# Mutating a minibinder against an EF-hand protein

The target is an EF-hand domain-containing protein from Protostomia.

Target sequence: MHEFLFLTFYHITAFQAEDIEEILAEIDGEQIEEYQKFFDDFDRGKQGYIMATQIGQIMRAMEQEFDEKTLRKLIRKFDADGSGKLEFDEFCALVYTVANTVDKDTLQKELRDAFRLFDKEGNGYISRPTLKALLHEIADDLTDQQLEEAVDEIDEDGSGKIEFEEFWELMAGESD

Starting binder: PTVEEGAKAMLAAPIRFLVGRRAPRRDGSLSPEEKRRREKRLRREMYRAQPEAAKVIRAAKRQ

Predicted starting complex, target first:
């Protein structure tokens, strides 16, 4: 399940503004300029907003690939009353999120494929020592203690065998 | 970047999430709302890392 923040016209607060700013900080300047161009083209009255229902049309005009199912889900959660108006910052955050959201089935397949590269025998697990060695190579910013604690948490049964399902439960956003 | 590097990054993303979620507070206290907001941010970072890693793997496999 994707847990991206969803915005509505009536729910713009300091909390929601901070989430928008975090998303915007990840969008490079060239992409922002492109978003501005298309936003202005669709905001014909210069009202400073577009309707959330226009996002699909705008993304198609930008020739941006996106998943229609993902877009509909995000709009539905963003605008429960169906009258959502998006100012430029909100438009950028939503479009960027839709363009970069991976559906759950695709995410699971990709994680499983990555997992299989290190489970060469097909046993359904990666050993704790193997996992720690992998993480030391790619996440050298983490201390040994941080890695040990994280691996302890993901190794739910303490077997020293980290199964795909343990990774997937973290990715899927399963809470308690 | 190689397929192996992309795969490592993909497996590292949930680990980075766990590390970030456990990270100490500056003063040792966060409100429940602040904790929830931090977790949402960490999950966005985790999910964003996955598409980037997956692109590397797919590109490397096509080579």
């Amino acid at each position: 399940m994707h847990e991206f923040l969803f915005l509505t016209f009536y729910h713009i607060t300091a909390f929601q503004a901070e989430d928008i700013e975090e998303i915007l900080a990840e969008i490079d300047g060239e992409q922002i300029e492109e978003y501005q161009k298309f936003f202005d083209d669709f905001d014909r009255g210069k009202q400073g907003y577009i309707m959330a229902t226009q996002i699909g049309q705008i993304m198609r005009a930008m020739e941006q690939e996106f998943d229609e199912k993902t877009l509909r889900k995000l709009i539905r959660k963003f605008d429960a009353d169906g009258s959502g108006k998006l100012e430029f910052d909100e438009f950028c955050a939503l479009v960027y999120t839709v363009a970069n959201t991976v559906d759950k089935d695709t995410l699971q397949k990709e994680l499983r494929d990555a997992f299989r590269l290190f489970d060469k025998e097909g046993n359904g697990y990666i050993s704790r020592p193997t996992l720690k060695a992998l993480l030391h190579e790619i996440a050298d910013d983490l201390t040994d203690q941080q890695l040990e604690e994280a691996v302890d948490e993901i190794d739910e049964d303490g077997s020293g065998k980290i199964e795909f399902e343990e990774f997937w439960e973290l990715m899927a956003g399963e809470s308690d | 970047p190689t397929v192996e590097e992309g795969a490592k990054a993909m497996l590292a993303a949930p680990i980075r999430f766990l590390v970030g979620r456990r990270a100490p507070r500056r003063d040792g206290s966060l409100s429940p709302e602040e904790k929830r907001r931090r977790e949402k941010r960490l999950r966005r970072e985790m999910y964003r890392a996955q598409p980037e890693a997956a692109k590397v793997i797919r590109a490397a496999k096509r080579q």

None of these binders has been made or tested, so every structure and outcome is a computed prediction.

1. Consider mutating the binder's arginine 41 to histidine and arginine 43 to threonine, both in its second helix. Arg41 has no steady partner, while Arg43 hydrogen-bonds to the backbone of target Leu170 and rests against Gly173. Does this raise, lower or preserve binding? It lowers predicted binding, so the starting design remains the current lead. The variant cannot be placed reliably, but threonine may be too short to reach that backbone.

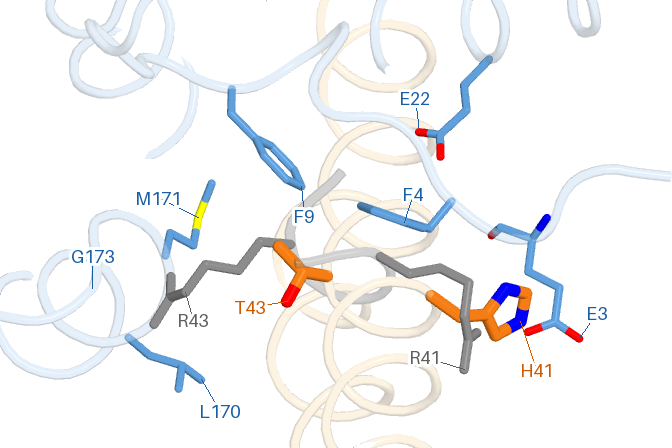
Arginine 43 to threonine and arginine 41 to histidine (old side chains gray, new orange), with target Leu170, Met171 and Gly173 in blue. Each close-up shows one of several predicted models, with close polar atoms joined by dashes; the text follows the consensus of the predictions, so the two can differ.

2. How is binding affected by proline 14 to phenylalanine, arginine 43 to isoleucine and tyrosine 47 to asparagine? Pro14, in the first helix, touches target Phe167, Leu170 and Met171, while Arg43 and Tyr47 hydrogen-bond to the target backbone there. Negatively, the prediction says. No dependable structure emerges, though losing those bonds could contribute.

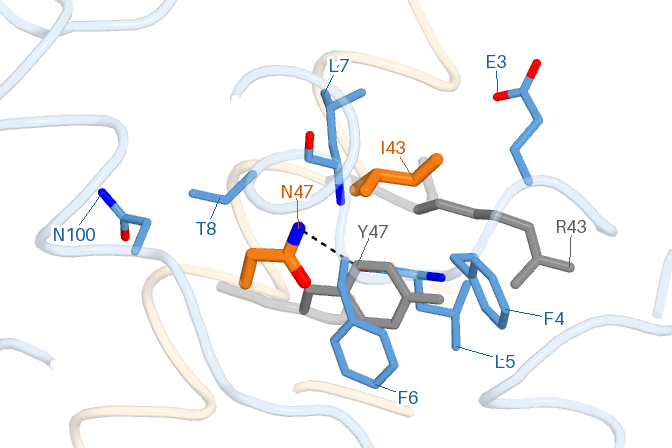
Tyrosine 47 to asparagine and arginine 43 to isoleucine, with target Phe4, Phe6 and Asn100.

3. Would you rate glutamate 5 to aspartate plus lysine 40 to arginine as positive, negative or null for affinity? Glu5 grazes target Ile138, and Lys40 has no steady contact. Positive, by prediction, and this becomes the current lead. Asp5 still grazes target Ile138 and Arg40 just reaches target Glu26, contacts too faint to explain the gain.

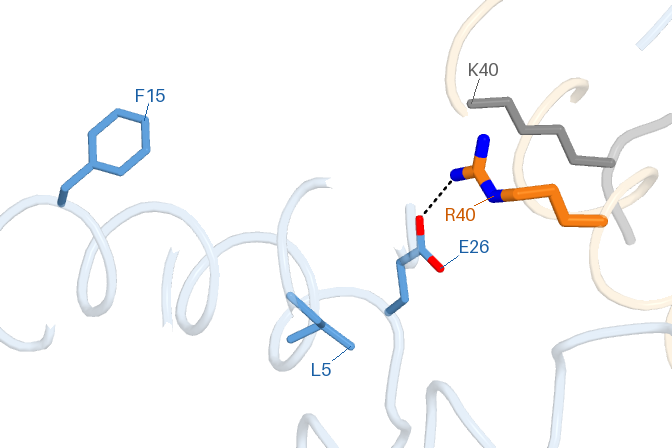
Lysine 40 to arginine, with target Leu5, Phe15 and Glu26.

4. What would you expect methionine 46 to phenylalanine and lysine 55 to arginine to do to binding? Met46 lies against target Met171, and Lys55 forms a salt bridge with target Glu65. They are predicted to weaken it greatly and are dropped. The binding arrangement is uncertain, but a rigid ring may not fit where flexible methionine does.

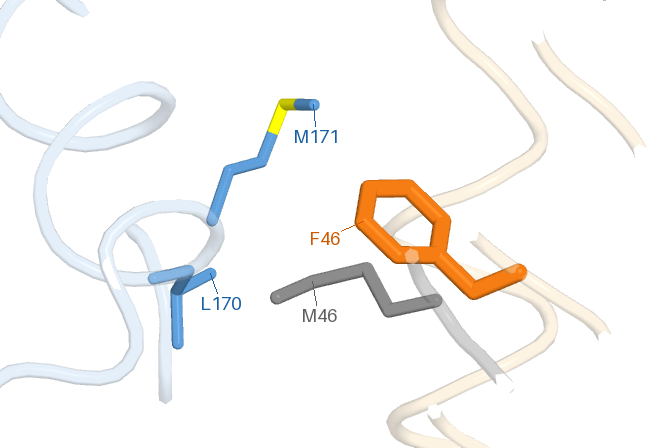
Methionine 46 to phenylalanine, with target Leu170 and Met171.

5. Is a variant pairing methionine 46 to phenylalanine with arginine 40 to asparagine predicted to bind more strongly? The old residues touch target Met171 and, faintly, Glu26. No, it is predicted to bind far more weakly, again without a reliable structure. Phe46 is common to this step and the previous one, making it the likely cause, though it is never tried alone.

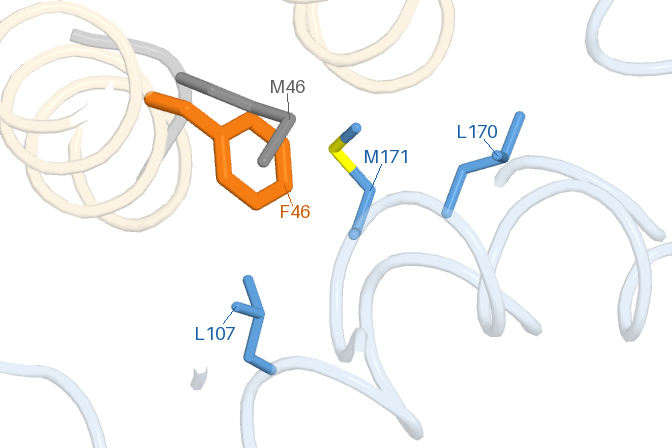
Methionine 46 to phenylalanine, with target Leu107, Leu170 and Met171.

6. What do alanine 7 to tyrosine and alanine 12 to leucine do to complex formation? Ala7 nestles against target Ala114 and Phe118, while Ala12 skims target Leu135 and Ile138. Complex formation is predicted to be disfavored, and the lead stays. Tyr7 hydrogen-bonds to target Glu110 and Leu12 meets target Ile138, but the binder shifts, and its Leu11 and Pro14 lose target Phe167. The added bulk probably unseats the helix.

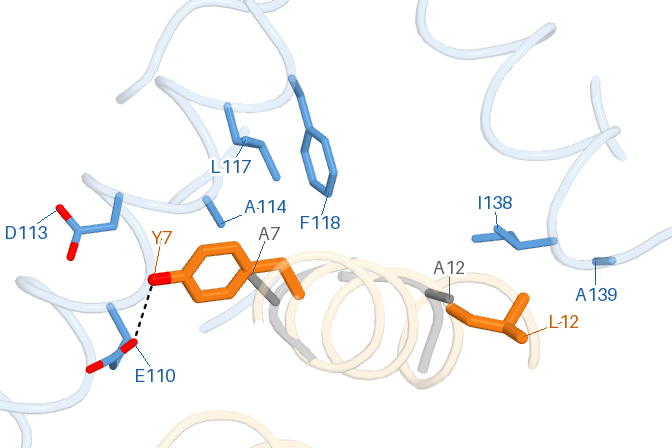
Alanine 7 to tyrosine and alanine 12 to leucine, with the old binder overlaid on the new pose beside target Glu110, Phe118 and Ile138.

7. Consider phenylalanine 17 to tryptophan and glutamate 39 to arginine. Phe17 brushes target Leu170, and Glu39 has no regular partner. Do they raise, lower or preserve binding? They lower predicted binding sharply and are discarded. With no trustworthy model of the complex, the contacts offer no explanation.

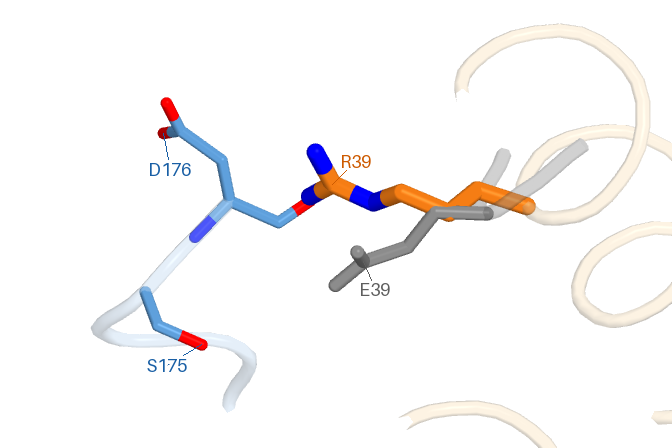
Glutamate 39 to arginine, overlaid on the earlier design's pose, with target Ser175 and Asp176.

8. How is binding affected by arginine 16 to tyrosine and proline 51 to valine? Arg16 forms a salt bridge with target Asp141, while Pro51 has no steady contact in the current lead. Positively, in the prediction, and both carry forward. Tyr16 hydrogen-bonds to target Asp141 and lies along the loop at Ala139 and Leu142, while Val51 meets target Val102. Added nonpolar contact at either site may be responsible.

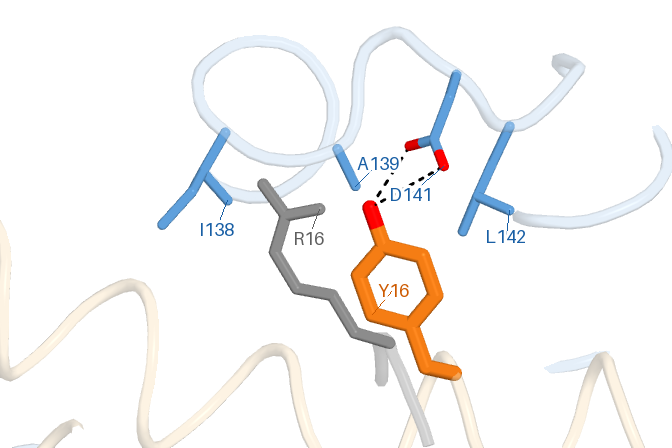
Arginine 16 to tyrosine, with target Ala139, Asp141 and Leu142.

9. Are proline 14 to tryptophan, arginine 22 to isoleucine and lysine 61 to arginine together positive, negative or null for affinity? Pro14 touches target Phe167 and Leu170, Arg22 pairs with target Glu149 and Glu153, and Lys61 grazes target Asp113. Positive, as computed, giving a new lead. The binder shifts, with Trp14 also reaching target Phe164 and Met171, Ile22 resting on target Glu149, Ala150 and Glu153, and Arg61 remaining peripheral. Fuller packing or a steadier helix without proline could help, but no mutation can be singled out.

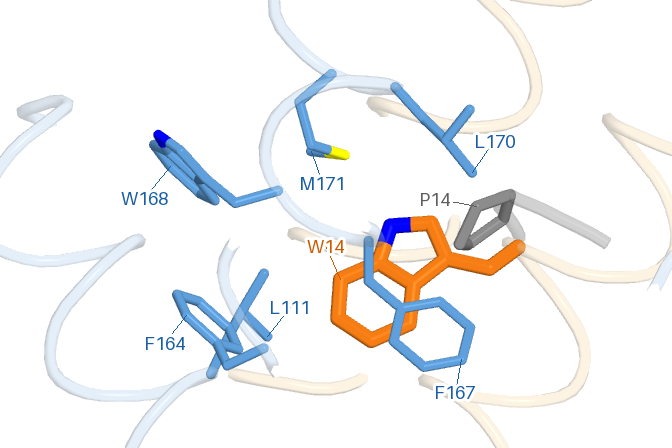
Proline 14 to tryptophan, with target Phe164, Phe167, Leu170 and Met171.

10. What, if anything, would you expect from reverting tryptophan 14 to proline and tyrosine 16 to arginine? Trp14 covers the patch around target Phe167, and Tyr16 the loop at target Asp141. Probably nothing: predicted binding is about the same, and the lead is kept. The binder shifts again, Pro14 retains target Phe167 and Leu170, and Arg16 regains its salt bridge. Neither ring seems essential, perhaps because other contacts compensate, such as binder Leu11 returning to target Phe167.

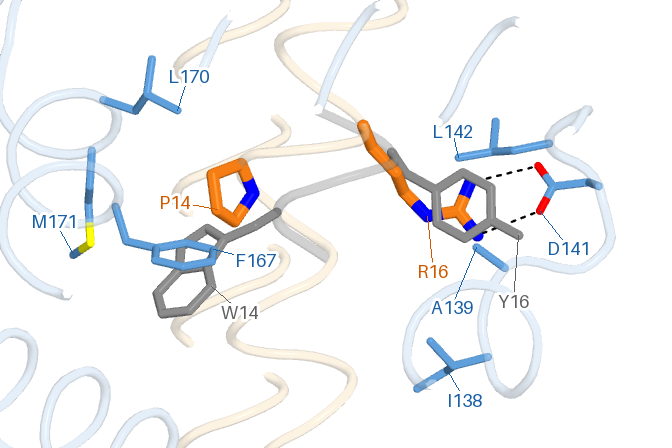
Tryptophan 14 to proline and tyrosine 16 to arginine, with target Asp141, Phe167 and Leu170.

11. Is the variant with proline 24 to valine and glutamine 50 to leucine predicted to bind more strongly? Pro24 makes no lasting contact, while Gln50 sits against target Leu111 and Met171. Yes, modelled binding is stronger, and it takes the lead. Leu50 has the same nonpolar neighbors, which plausibly prefer it to a polar amide. Val24 stays off the target but could help by steadying the binder's helix.

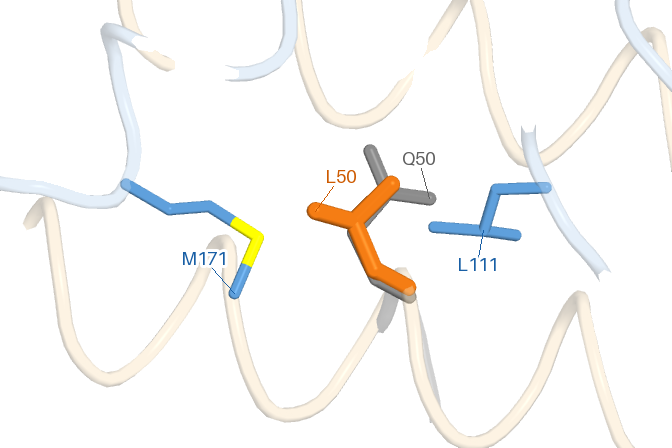
Glutamine 50 to leucine, with target Leu111 and Met171.

12. Can you predict how arginine 21 to glutamate and tyrosine 47 to phenylalanine affect complex formation? Arg21 forms a salt bridge with target Glu153, and Tyr47 leans on target Met171. They are predicted to leave it essentially unaffected and are not kept. Glu21 puts a like charge beside target Glu153, while Phe47 adds contact with target Phe6 and Val102. The effects may cancel, or both may be small.

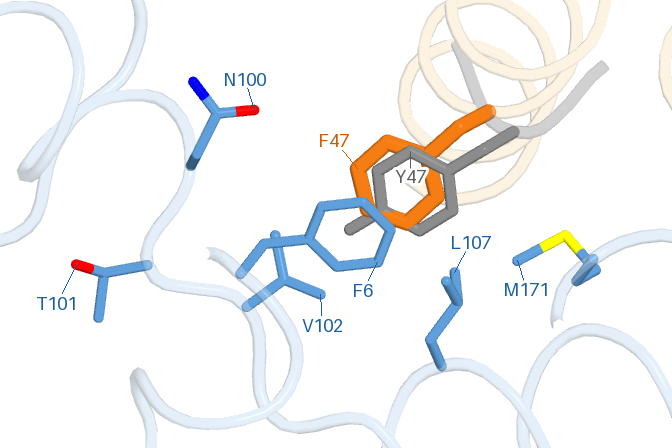
Tyrosine 47 to phenylalanine, with target Phe6, Val102 and Met171.

13. Consider isoleucine 15 to lysine and tyrosine 47 to asparagine. Ile15 sits among target Leu135, Leu142 and Ala150, and Tyr47 touches target Met171. Does binding rise, fall or hold? It is predicted to fall, so the lead stands. Lys15 lies against target Leu135, Ala139 and Leu142, while Asn47 hydrogen-bonds to the backbone of target Met171. A charge among leucines is probably costly, and losing the ring at binder position 47, as in step 2, may also hurt.

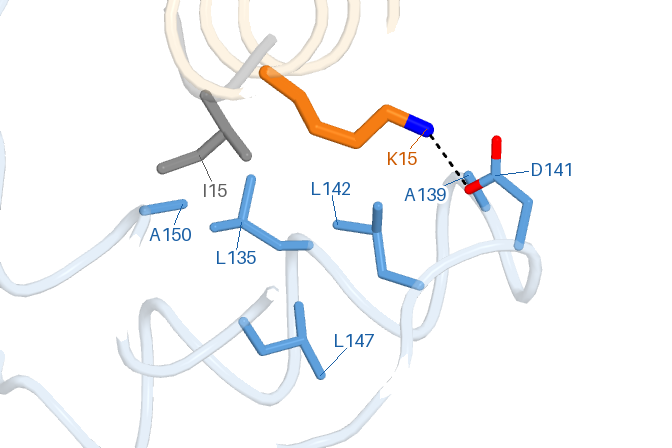
Isoleucine 15 to lysine, with target Leu135, Ala139 and Leu142.

14. How is binding affected by lysine 8 to glutamate and arginine 40 to lysine? Lys8 lies across target Phe118 and Ile138 and pairs with Glu137, while Arg40 now has no steady partner. It isn't, really, according to the prediction, and the lead is unchanged. Glu8 loses the salt bridge but keeps the packing, which may matter more. A new salt bridge from Lys40 to target Asp19 could also compensate.

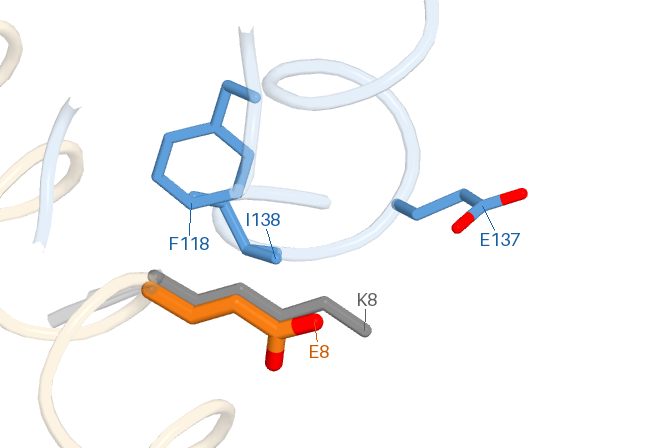
Lysine 8 to glutamate, with target Phe118, Glu137 and Ile138.

15. How would you rate tryptophan 14 to tyrosine, tyrosine 16 to valine and isoleucine 22 to arginine for affinity? The old residues sit at the target's Phe167 patch, Asp141 loop and Ala150, respectively. Strongly negative, by prediction, so none is kept. Tyr14 bonds to the backbone of target Phe167 but misses Phe164, Val16 loses the loop, and Arg22 pairs with target Glu149. Unlike arginine in step 10, valine leaves the loop unheld, which may matter, though the other mutations could share the blame.

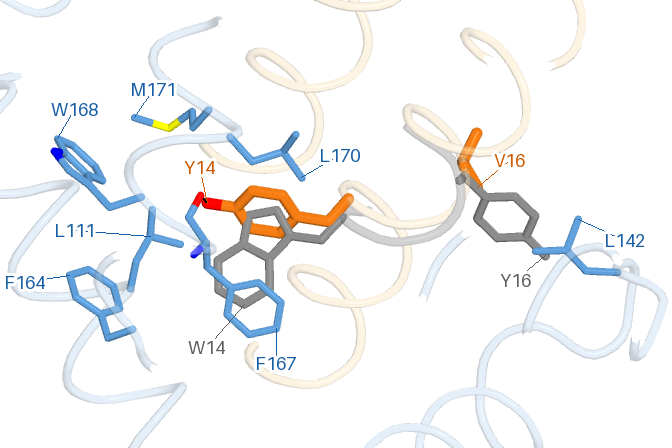
Tryptophan 14 to tyrosine and tyrosine 16 to valine, with target Leu142, Phe164 and Phe167.

16. What would you expect arginine 40 to tyrosine and arginine 61 to asparagine to do to binding strength? Arg40 has no settled contact, and Arg61 only skims target Asp113 and Ala114. Probably nothing: computed binding is comparable, and the lead stays. Neither new residue holds on to the target, suggesting that these positions contribute little here.

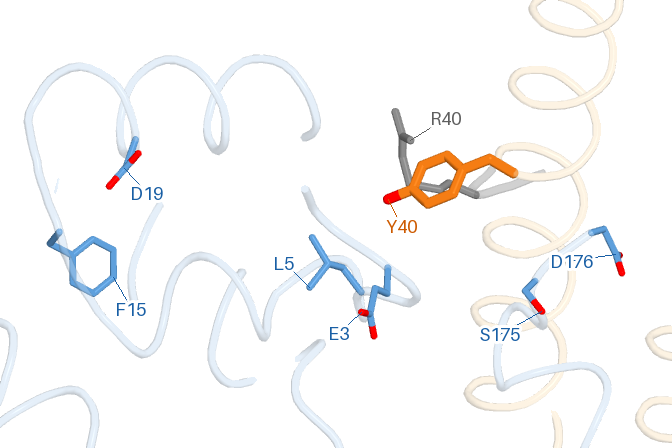
Arginine 40 to tyrosine, with target Leu5, Phe15 and Asp19.

The best design overall comes from step 11 and also carries the mutations from steps 3, 8 and 9. It is predicted to bind far better than the starting binder, with a confidently modelled interface.

Final binder: PTVEDGAKAMLAAWIYFLVGRIAVRRDGSLSPEEKRRRERRLRREMYRALVEAAKVIRAARRQ

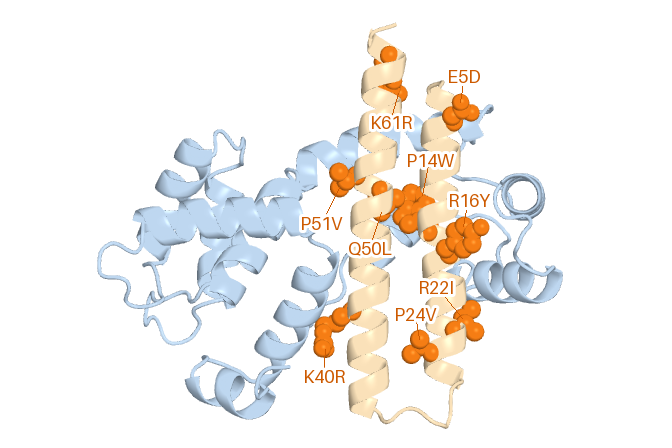
The final complex, with the target pale blue, the binder pale orange and side chains that differ from the start as orange spheres.

What does this target want from a binder? The predictions favor a broad nonpolar face on the first helix. Binder Ala7, Met10 and Leu11 cover the area around target Ala114, Phe115 and Phe118, while binder Ile15, Leu18 and Val19 cover that around target Leu135, Leu142 and Ala150. Tryptophan at binder position 14 suits the target's Phe167 patch, although proline is tolerated. Position 16 seems to need a side chain that reaches target Asp141, such as tyrosine or arginine, and the best-performing designs share isoleucine at 22.

On the second helix, the predictions favor surrounding target Met171 with flexible Met46, an aromatic ring at 47 and leucine at 50, with Arg43 reaching the neighboring target backbone. Salt bridges line the edges, but those from binder Lys8 and Arg21 can each be lost in a paired mutation with little predicted change.

The changes to avoid are inferred from combined mutations: bulk at binder positions 7 and 12, a charge at 15, phenylalanine at 46, short side chains at 16, 43 or 47, and tryptophan at 17 together with arginine at 39.